The target was a chemotaxis protein from Vibrionaceae.

Target sequence: MIISGQILSETDLQIKTRTNPNTGEVTKTGSMRLLTLDPTDIIDVRISTEQMNAGAIDALKKFIGKQTDFKIAYRNFSFADDNGKHIAMSGFNLVELPKQA

Starting nanobody, numbered sequentially along the chain: EVQLLESGGGEVQPGGSLRLSCAASGFTFSDSYMSWYRQAPGKQREWVSYISDGGTKLYAESVKGRFTISRDNAKNTLYLQMSSLRAEDTAVYYCAKLSGEGPWAMALGEADVWGQGTLVTVKP

Backbone model:
């Protein structure tokens, strides 16, 4: 879906990193916090490792303070752990970087 | 060159068992996040199972209790032990090296490398 919203500051773009303790390899994901309109709300949107590696944070910084249309997808997913315990998750995921107006 | 090669598919009767293998090369297998996916004819690819670099295992609800994922880091090999097979398990099974950690990468099929697949046929 397309949602109209704004990234308010650089602190609303977060990087989460993991370093493999055995090899030193680093992987990263990101999140973007949006102030939406109609209704007014604050949502968190996941940025994938592929998007991060393609420079998504630097690209998204260019939209800080600008009312922007973001293409996002709300996903639901469930799975079982090794003991058979049901786990469910949901959240917004960035589908593509926003286009400039 | 990063490569994944599945093997162990074949024909089996309902209730039967198969063990799939995925031979990995060209990357540090022991620090990888690996998954199995499957695609039945005319359907979208779906997630089956996941194993982290530390050995955390997750399963699709449709296969829990029937399938077991494992890895042998010394042999650079990923396994899927399938038991109590049903007709709906008929598909091409793919192993994948995920591009990132965590459940969203596995759920959305965000992978650096895919194998070419191995066919599992459960006879009606």
């Amino acid at each position: 879906m397309i949602i109209s919203g704004q990234i308010l500051s650089e602190t609303d773009l977060q990087i989460k990193t993991r370093t493999n303790p055995n090899t030193g390899e680093v992987t990263k994901t990101g999140s973007m916090r949006l102030l939406t309109l109609d209704p007014t709300d604050i949502i968190d949107v996941r940025i994938s490792t592929e998007q991060m590696n393609a420079g998504a944070i630097d690209a998204l910084k260019k939209f800080i303070g600008k009312q922007t249309d973001f293409k996002i997808a709300y996903r639901n997913f469930s799975f079982a752990d090794d003991n058979g315990k049901h786990i469910a998750m949901s959240g917004f995921n960035l589908v593509e970087l926003p286009k400039q107006a | 060159e990063v490569q994944l090669l599945e093997s162990g598919g074949g024909e089996v009767q309902p209730g039967g068992s198969l063990r799939l293998s995925c031979a990995a090369s060209g990357f540090t297998f022991s620090d990888s996040y690996m998954s199995w996916y499957r695609q039945a004819p005319g359907k979208q690819r779906e997630w089956v199972s996941y194993i982290s670099d530390g050995g955390t295992k997750l399963y699709a609800e449709s296969v829990k209790g029937r399938f077991t994922i494992s890895r042998d880091n010394a042999k650079n090999t990923l396994y899927l032990q399938m038991s109590s097979l049903r007709a709906e398990d008929t598909a091409v099974y793919y192993c994948a090296k995920l591009s990132g950690e965590g459940p969203w990468a596995m759920a959305l099929g965000e992978a650096d490398v895919w194998g070419q697949g191995t066919l599992v046929t459960v006879k009606p």

All structures and mutation effects described here were computed predictions rather than measurements.

## Mutant 1: K57R

Binder Lys57, in CDR2, lay against target Asp82, and the two shared a backbone hydrogen bond. The prediction for K57R was probably no real difference in affinity, so the starting design remained the incumbent. Arg57 formed a salt bridge with Asp82 but lost the backbone bond, and the two effects may have offset each other.

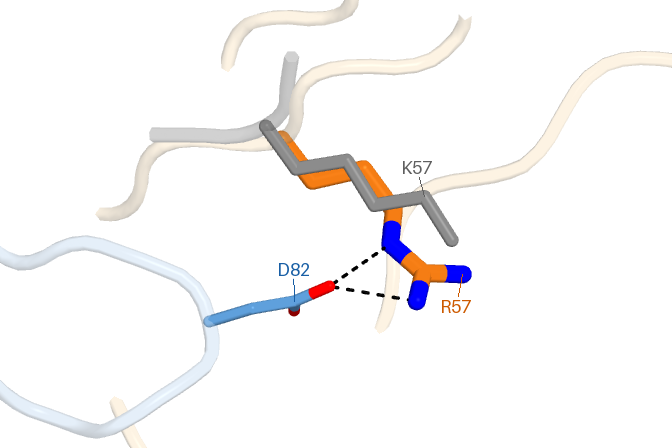
K57R beside target Asp82, with the old side chain in gray, the new one in orange and the target in blue. These views use one predicted model apiece and draw its polar contacts as dashes; the description keeps to bonds found in a majority of the models.

## Mutant 2: E101P+A105F+M106L

In the binder's CDR3, Glu101 formed a salt bridge with target Arg18, Ala105 grazed Arg46, and Met106 rested on Phe77 and Phe79. Predicted binding after E101P+A105F+M106L was, tentatively, much reduced, and the incumbent was kept. No reliable binding geometry emerged, and the loss could not be assigned to any single mutation.

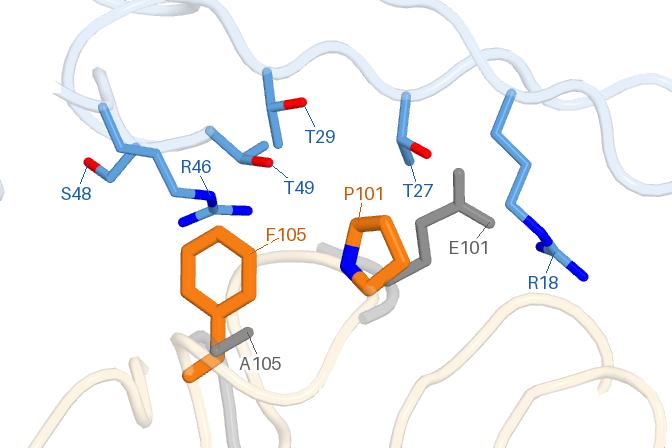
E101P and A105F with target Arg18, Thr27, Thr29 and Arg46.

## Mutant 3: Y33L+G100A+M106L

Binder Tyr33, in CDR1, hydrogen-bonded to target Arg18, while in CDR3 Gly100 brushed Thr49 and Met106 contacted Phe77 and Phe79. Modelling suggested that Y33L+G100A+M106L might render the binder far less potent than the incumbent, and it was dropped. The mutant could not be placed with confidence. It shared M106L with mutant 2, which cast suspicion on that mutation without isolating it.

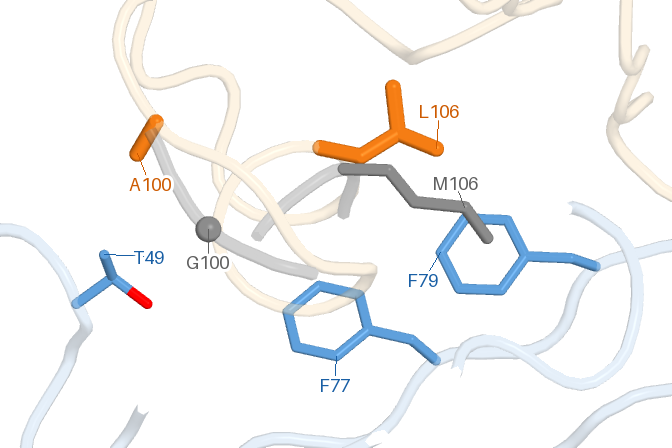
M106L and G100A with target Thr49, Phe77 and Phe79.

## Mutant 4: W104M

Binder Trp104, in CDR3, lay against target Arg46, Arg75, Met89, Ser90 and Gly91. W104M was likely a major setback for predicted binding and was not retained. No dependable pose was found. The broad, rigid indole ring probably covered this patch of strands and arginine side chains in a way that a slender, flexible methionine could not.

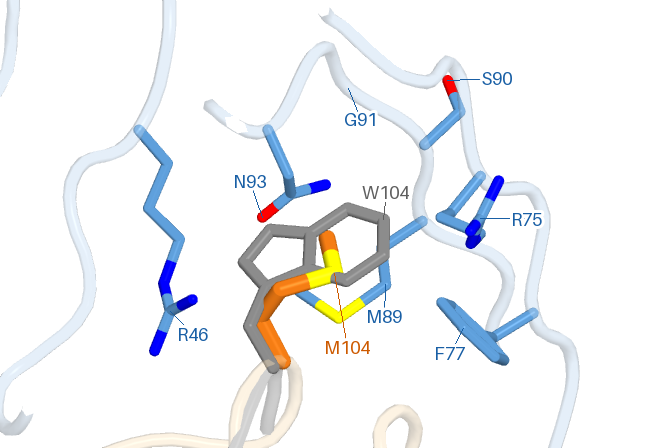
W104M among target Arg46, Arg75, Met89, Ser90 and Gly91.

## Mutant 5: E110L

Binder Glu110, in CDR3, formed a salt bridge with target Arg46. For E110L, binding was expected to fall steeply, and the incumbent stood. The mutant's position on the target was uncertain. Leucine cannot pair with a positive charge, so the result suggested that this bridge helped anchor the loop.

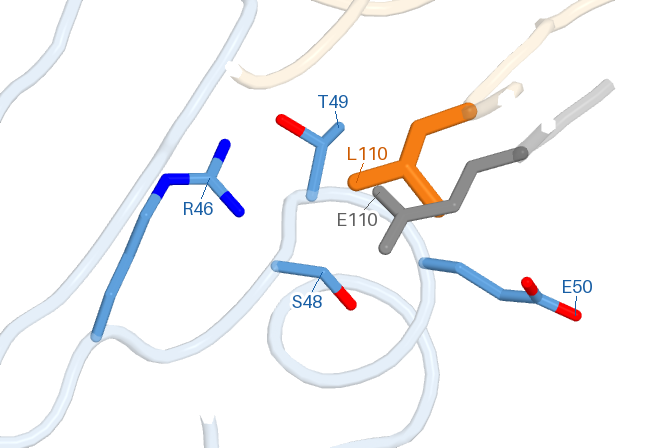
E110L near target Arg46, Ser48, Thr49 and Glu50.

## Mutant 6: Y59E

Binder Tyr59, in CDR2, made a main-chain hydrogen bond with the backbone of target Ala80. Computed binding with Y59E worsened greatly, and the mutation was discarded. No convincing complex was obtained. The original contact did not explain the loss, since glutamate offers the same backbone atoms, although the ring may have supported the local fold.

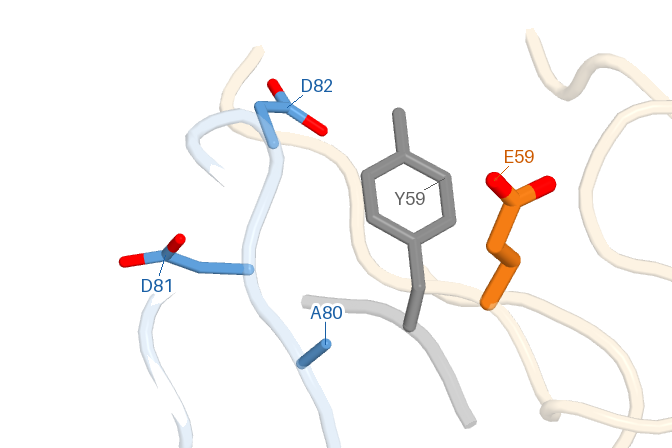
Y59E alongside target Ala80, Asp81 and Asp82.

## Mutant 7: L58A+E101T+L108S

Binder Leu58, in CDR2, touched target Phe79 and Asp81. In the binder's CDR3, Glu101 paired with target Arg18, and Leu108 leaned on Arg75. The prediction for L58A+E101T+L108S was probably a large loss in affinity, leaving the incumbent in place. The new contacts could not be determined. Shrinking two leucines and removing a charge may have weakened several sites at once.

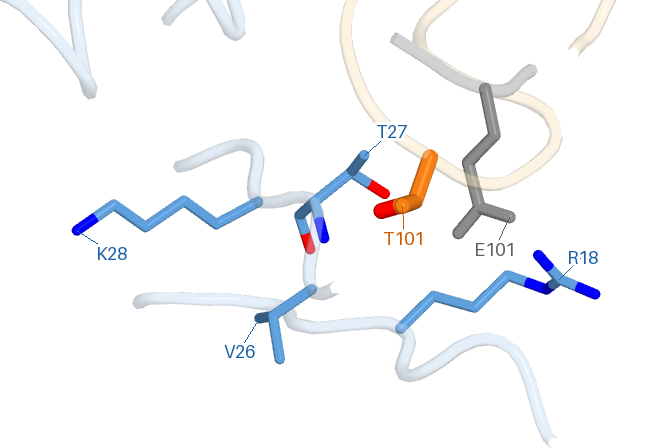
E101T laid onto the earlier design's pose, near target Arg18, Val26, Thr27 and Lys28.

## Mutant 8: P103Y+M106I+A107E

Three binder CDR3 residues shared a hydrophobic patch on the target: Pro103 met Phe79 and Met89, Met106 met Phe77 and Phe79, and Ala107 met Phe77. Modelled binding after P103Y+M106I+A107E was, tentatively, reduced, and the set was not carried forward. The pose was unreliable. Altered side-chain shapes may have disturbed the fit, but their separate contributions were unresolved.

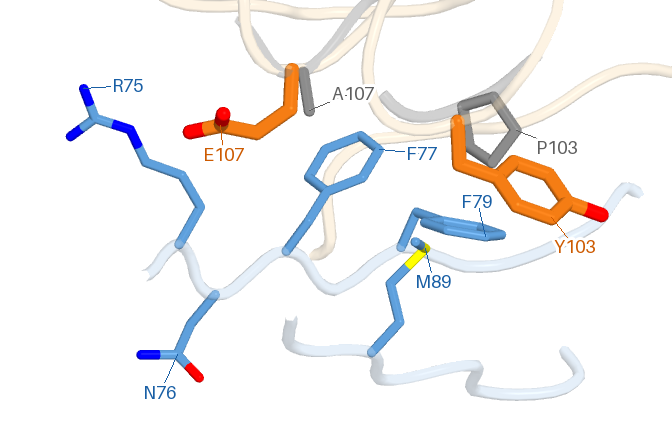
P103Y and A107E with target Arg75, Phe77, Phe79 and Met89.

## Mutant 9: A107E

Binder Ala107, which contacted only target Phe77, was next mutated alone. Modelling suggested that A107E might render the binder more potent than the incumbent, which it replaced.

Glu107 kept the Phe77 contact and reached target Arg75 to form a salt bridge, the probable source of the gain. Nearby packing also shifted: target Phe77 exchanged binder Trp47 and Met106 for Pro103 and Trp104, and Trp104 also reached target Asn93. The loss in mutant 8 therefore appeared to involve P103Y, M106I or both.

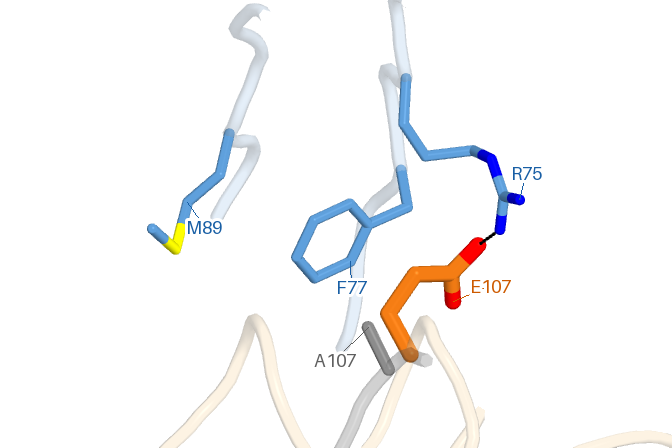
A107E with target Arg75, Phe77 and Met89.

## Mutant 10: E101T+P103Y+M106G

In the new incumbent, Glu101 paired with target Arg18, Pro103 sat against Phe77, Phe79 and Met89, and Met106 touched Phe79. E101T+P103Y+M106G was likely a severe setback for predicted binding and was set aside. No trustworthy pose resulted. Besides changing these contacts, removing a proline and adding a glycine may have loosened CDR3.

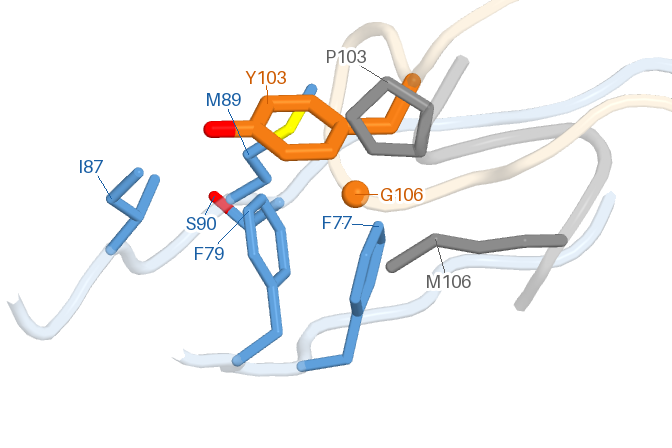
P103Y and M106G laid onto the earlier design's pose, near target Phe77, Phe79, Ile87 and Met89.

## Mutant 11: D53N

Binder Asp53, in CDR2, formed a salt bridge with target Arg18 and both touched and hydrogen-bonded to Asn20. For D53N, binding was expected to fall, so the incumbent was retained. Asn53 only grazed Asn20, and the separate bridge from binder Glu107 to target Arg75 also disappeared. Because asparagine resembles aspartate in size, the reduced negative charge near Arg18 was a plausible cause.

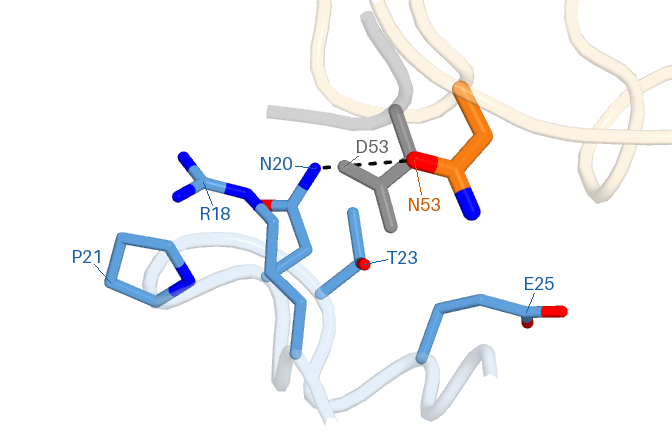
D53N near target Arg18, Asn20, Thr23 and Glu25.

## Mutant 12: P103Y

Binder Pro103 nestled against target Phe77, Phe79 and Met89. Computed binding with P103Y alone worsened sharply, and the mutation was rejected. The binder found no well-defined position. Although tyrosine can pack well with aromatic rings, this site probably depended on proline's compact shape or its restraint of the loop backbone.

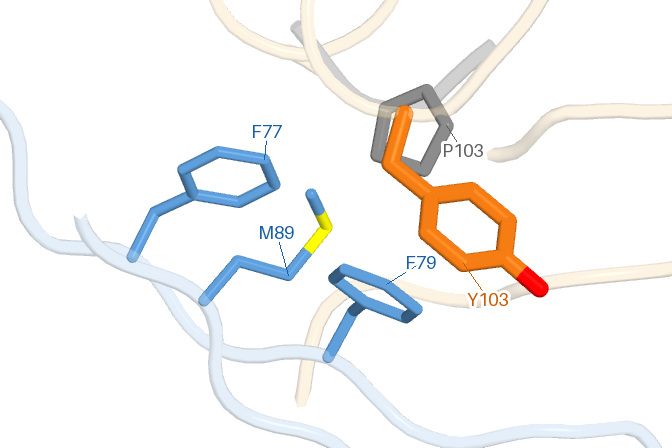
P103Y with target Phe77, Phe79 and Met89.

## Mutant 13: Y33D+D53N+L58Y

Binder Tyr33 hydrogen-bonded to target Arg18, Asp53 engaged Arg18 and Asn20, and Leu58 lay on Phe79 and Asp81. The prediction for Y33D+D53N+L58Y was probably a gain in affinity, and all three mutations joined A107E in the incumbent.

Binder Asp33 now formed a salt bridge with Arg18, while Asn53 stayed against Asn20 and Tyr58 kept the leucine's partners. Elsewhere, binder Ser30 gained a backbone hydrogen bond to target Asn20, Glu101 reached target Thr27, and Asp31 lost its packing against target Thr23. The acid at position 33 may have compensated for the charge removed by D53N, and an aromatic ring may have suited Phe79, but neither effect was isolated.

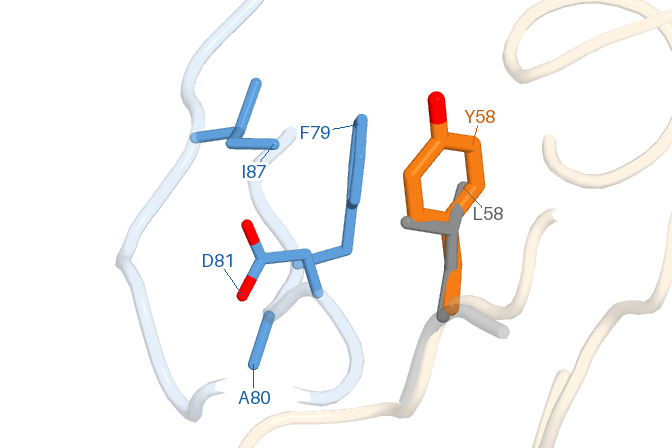
L58Y with target Phe79, Ala80, Asp81 and Ile87.

## Mutant 14: S30R+K57F+Y58L

Binder Ser30, in CDR1, made a backbone hydrogen bond to target Asn20, Lys57 touched Asp82, and Tyr58 covered Phe79 and Asp81. Predicted binding after S30R+K57F+Y58L was, tentatively, greatly reduced, and the incumbent stood. The complex was too uncertain to interpret. Added bulk near Asn20, a lost positive charge beside Asp82 and the missing ring at binder position 58 were all possible causes.

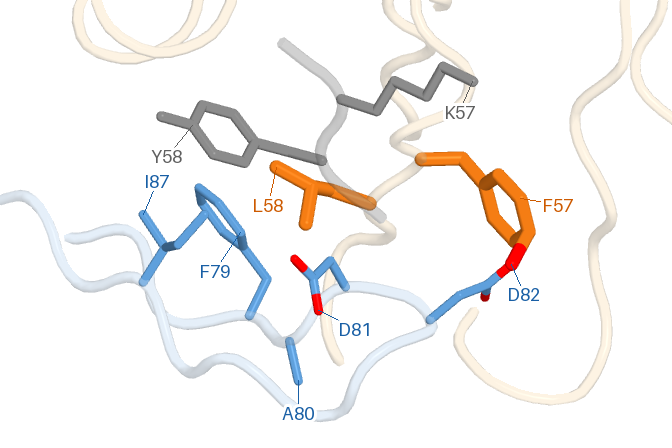
Y58L and K57F with target Phe79, Asp81, Asp82 and Ile87.

## Mutant 15: E101P

Binder Glu101 lay against target Arg18 and Thr27 and formed a salt bridge with the arginine. Modelling suggested that E101P might render the binder more potent than the incumbent, and it was carried forward.

Pro101 gave up those contacts for one with target Thr29, and binder Asp31 again rested on target Thr23. Proline may have stiffened CDR3 in a suitable shape, while binder Asp33 perhaps made a second acid at Arg18 unnecessary. The same mutation had been part of mutant 2, but with two others and in a design lacking Asp33.

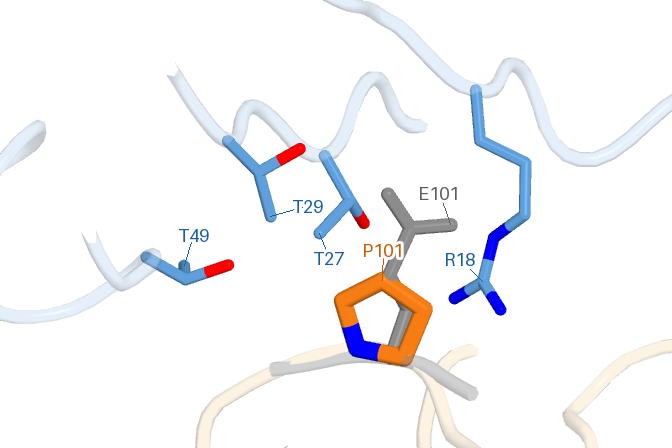
E101P near target Arg18, Thr27, Thr29 and Thr49.

## Mutant 16: E107L

Binder Glu107 contacted target Phe77 and formed a salt bridge with Arg75. E107L was likely a setback for predicted binding and was not kept. Leu107 lay on target Phe77 and Phe79 but no longer engaged Arg75. Binder Pro103 also lost Phe77, while Tyr58 gained target Ile87. The new hydrophobic contacts apparently did not make up for the charge pair.

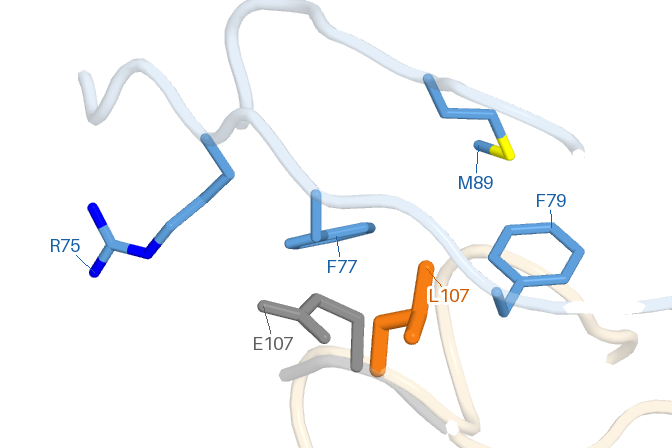
E107L with target Arg75, Phe77, Phe79 and Met89.

## Mutant 17: D33W

Binder Asp33 supplied the incumbent's remaining salt bridge to target Arg18. For D33W, binding was expected to fall heavily, and the incumbent was unchanged. No credible pose was obtained. With binder positions 53 and 101 already neutral, tryptophan probably left Arg18 without an acidic partner, and its bulk may have added crowding.

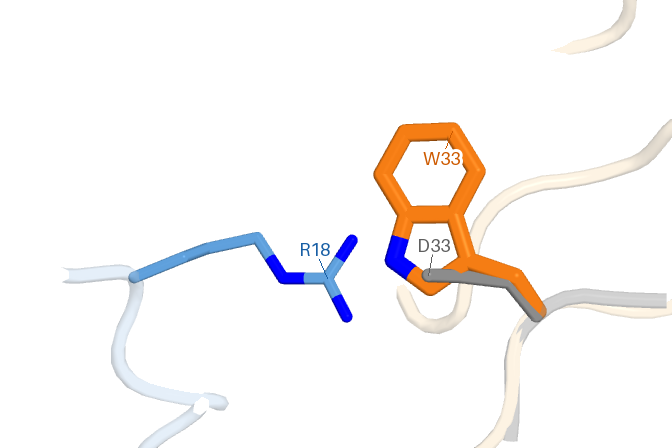
D33W laid onto the earlier design's pose, beside target Arg18.

## Mutant 18: W104Y+A105V+E107Y

Binder Trp104 spanned target Arg46, Arg75, Phe77, Met89, Ser90, Gly91 and Asn93. Binder Ala105 brushed Arg46, and Glu107 engaged Arg75 and Phe77. Computed binding with W104Y+A105V+E107Y worsened greatly, and the set was discarded.

Tyr104 retained most of the tryptophan's partners and hydrogen-bonded to the backbone of Ser90 and Gly91, while Val105 still only skimmed Arg46. Tyr107 kept Phe77 but lost Arg75. Binder Pro101 and Leu108 lost target Thr29 and Asn93, respectively, although Asp31 gained packing against target Asn20. The broken salt bridge and the smaller ring at 104 may together have outweighed the new hydrogen bonds.

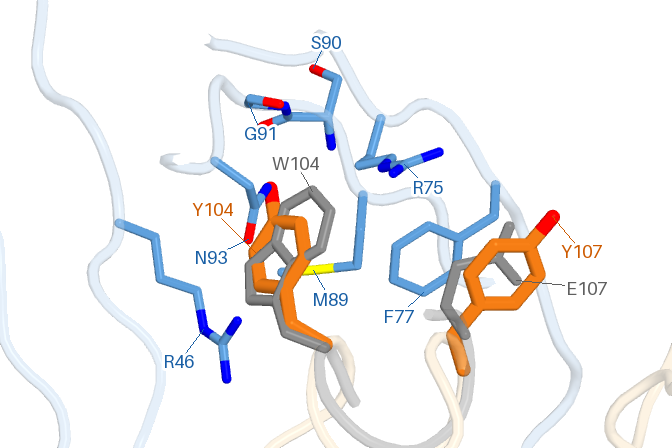
W104Y and E107Y with target Arg46, Arg75, Phe77, Met89, Ser90, Gly91 and Asn93.

## Mutant 19: M106K

Binder Met106 rested on target Phe79. The prediction for M106K was probably a large loss in affinity, and the incumbent was retained. Lys106 made no consistent contact with the target. Its charged tip probably favored water over the hydrophobic surface that methionine had covered.

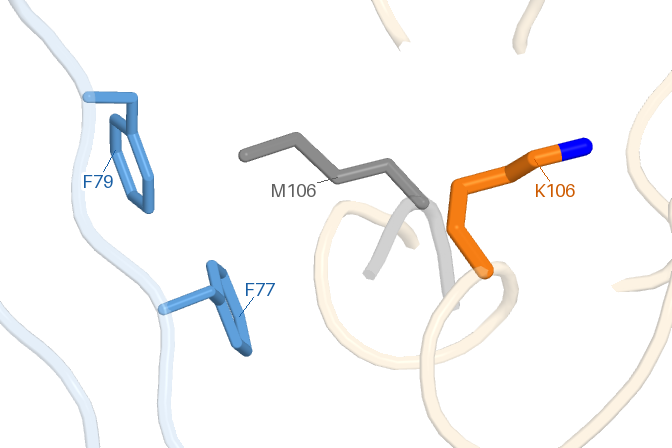
M106K near target Phe77 and Phe79.

## Final design and target preferences

The best design overall was mutant 15, which carried Y33D+D53N+L58Y+E101P+A107E. It was predicted to bind far better than the starting nanobody, with a confidently modelled interface.

Final sequence: EVQLLESGGGEVQPGGSLRLSCAASGFTFSDSDMSWYRQAPGKQREWVSYISNGGTKYYAESVKGRFTISRDNAKNTLYLQMSSLRAEDTAVYYCAKLSGPGPWAMELGEADVWGQGTLVTVKP

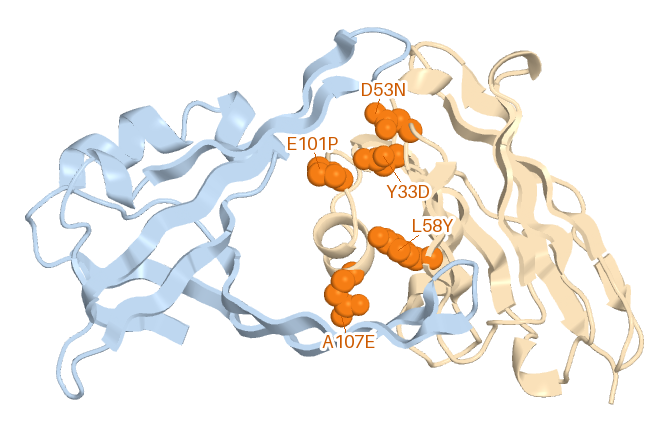
The final complex, with the target in pale blue, the binder in pale orange and the side chains that differ from the start as orange spheres.

The predictions favored a hydrophobic CDR3 center over target Phe77, Phe79 and Met89, made of a compact proline at binder position 103, a broad tryptophan at 104 and an uncharged methionine at 106. Around it, they favored an acid for each of three target arginines: binder Asp33 for Arg18, Glu107 for Arg75 and Glu110 for Arg46. With Asp33 present, neutral Asn53 was accommodated and proline was preferred to glutamate at 101.

In the binder's CDR2, the favored design kept backbone hydrogen bonds from Lys57 and Tyr59 to target Asp82 and Ala80, although arginine served about equally well at 57. Binder Tyr58 lay on target Phe79 and Asp81, but its individual benefit was not established.

The predictions argued against replacing any of the three acids with a hydrophobic residue, and against bulky tyrosine at binder position 103, slender methionine at 104, lysine at 106 and glutamate at 59.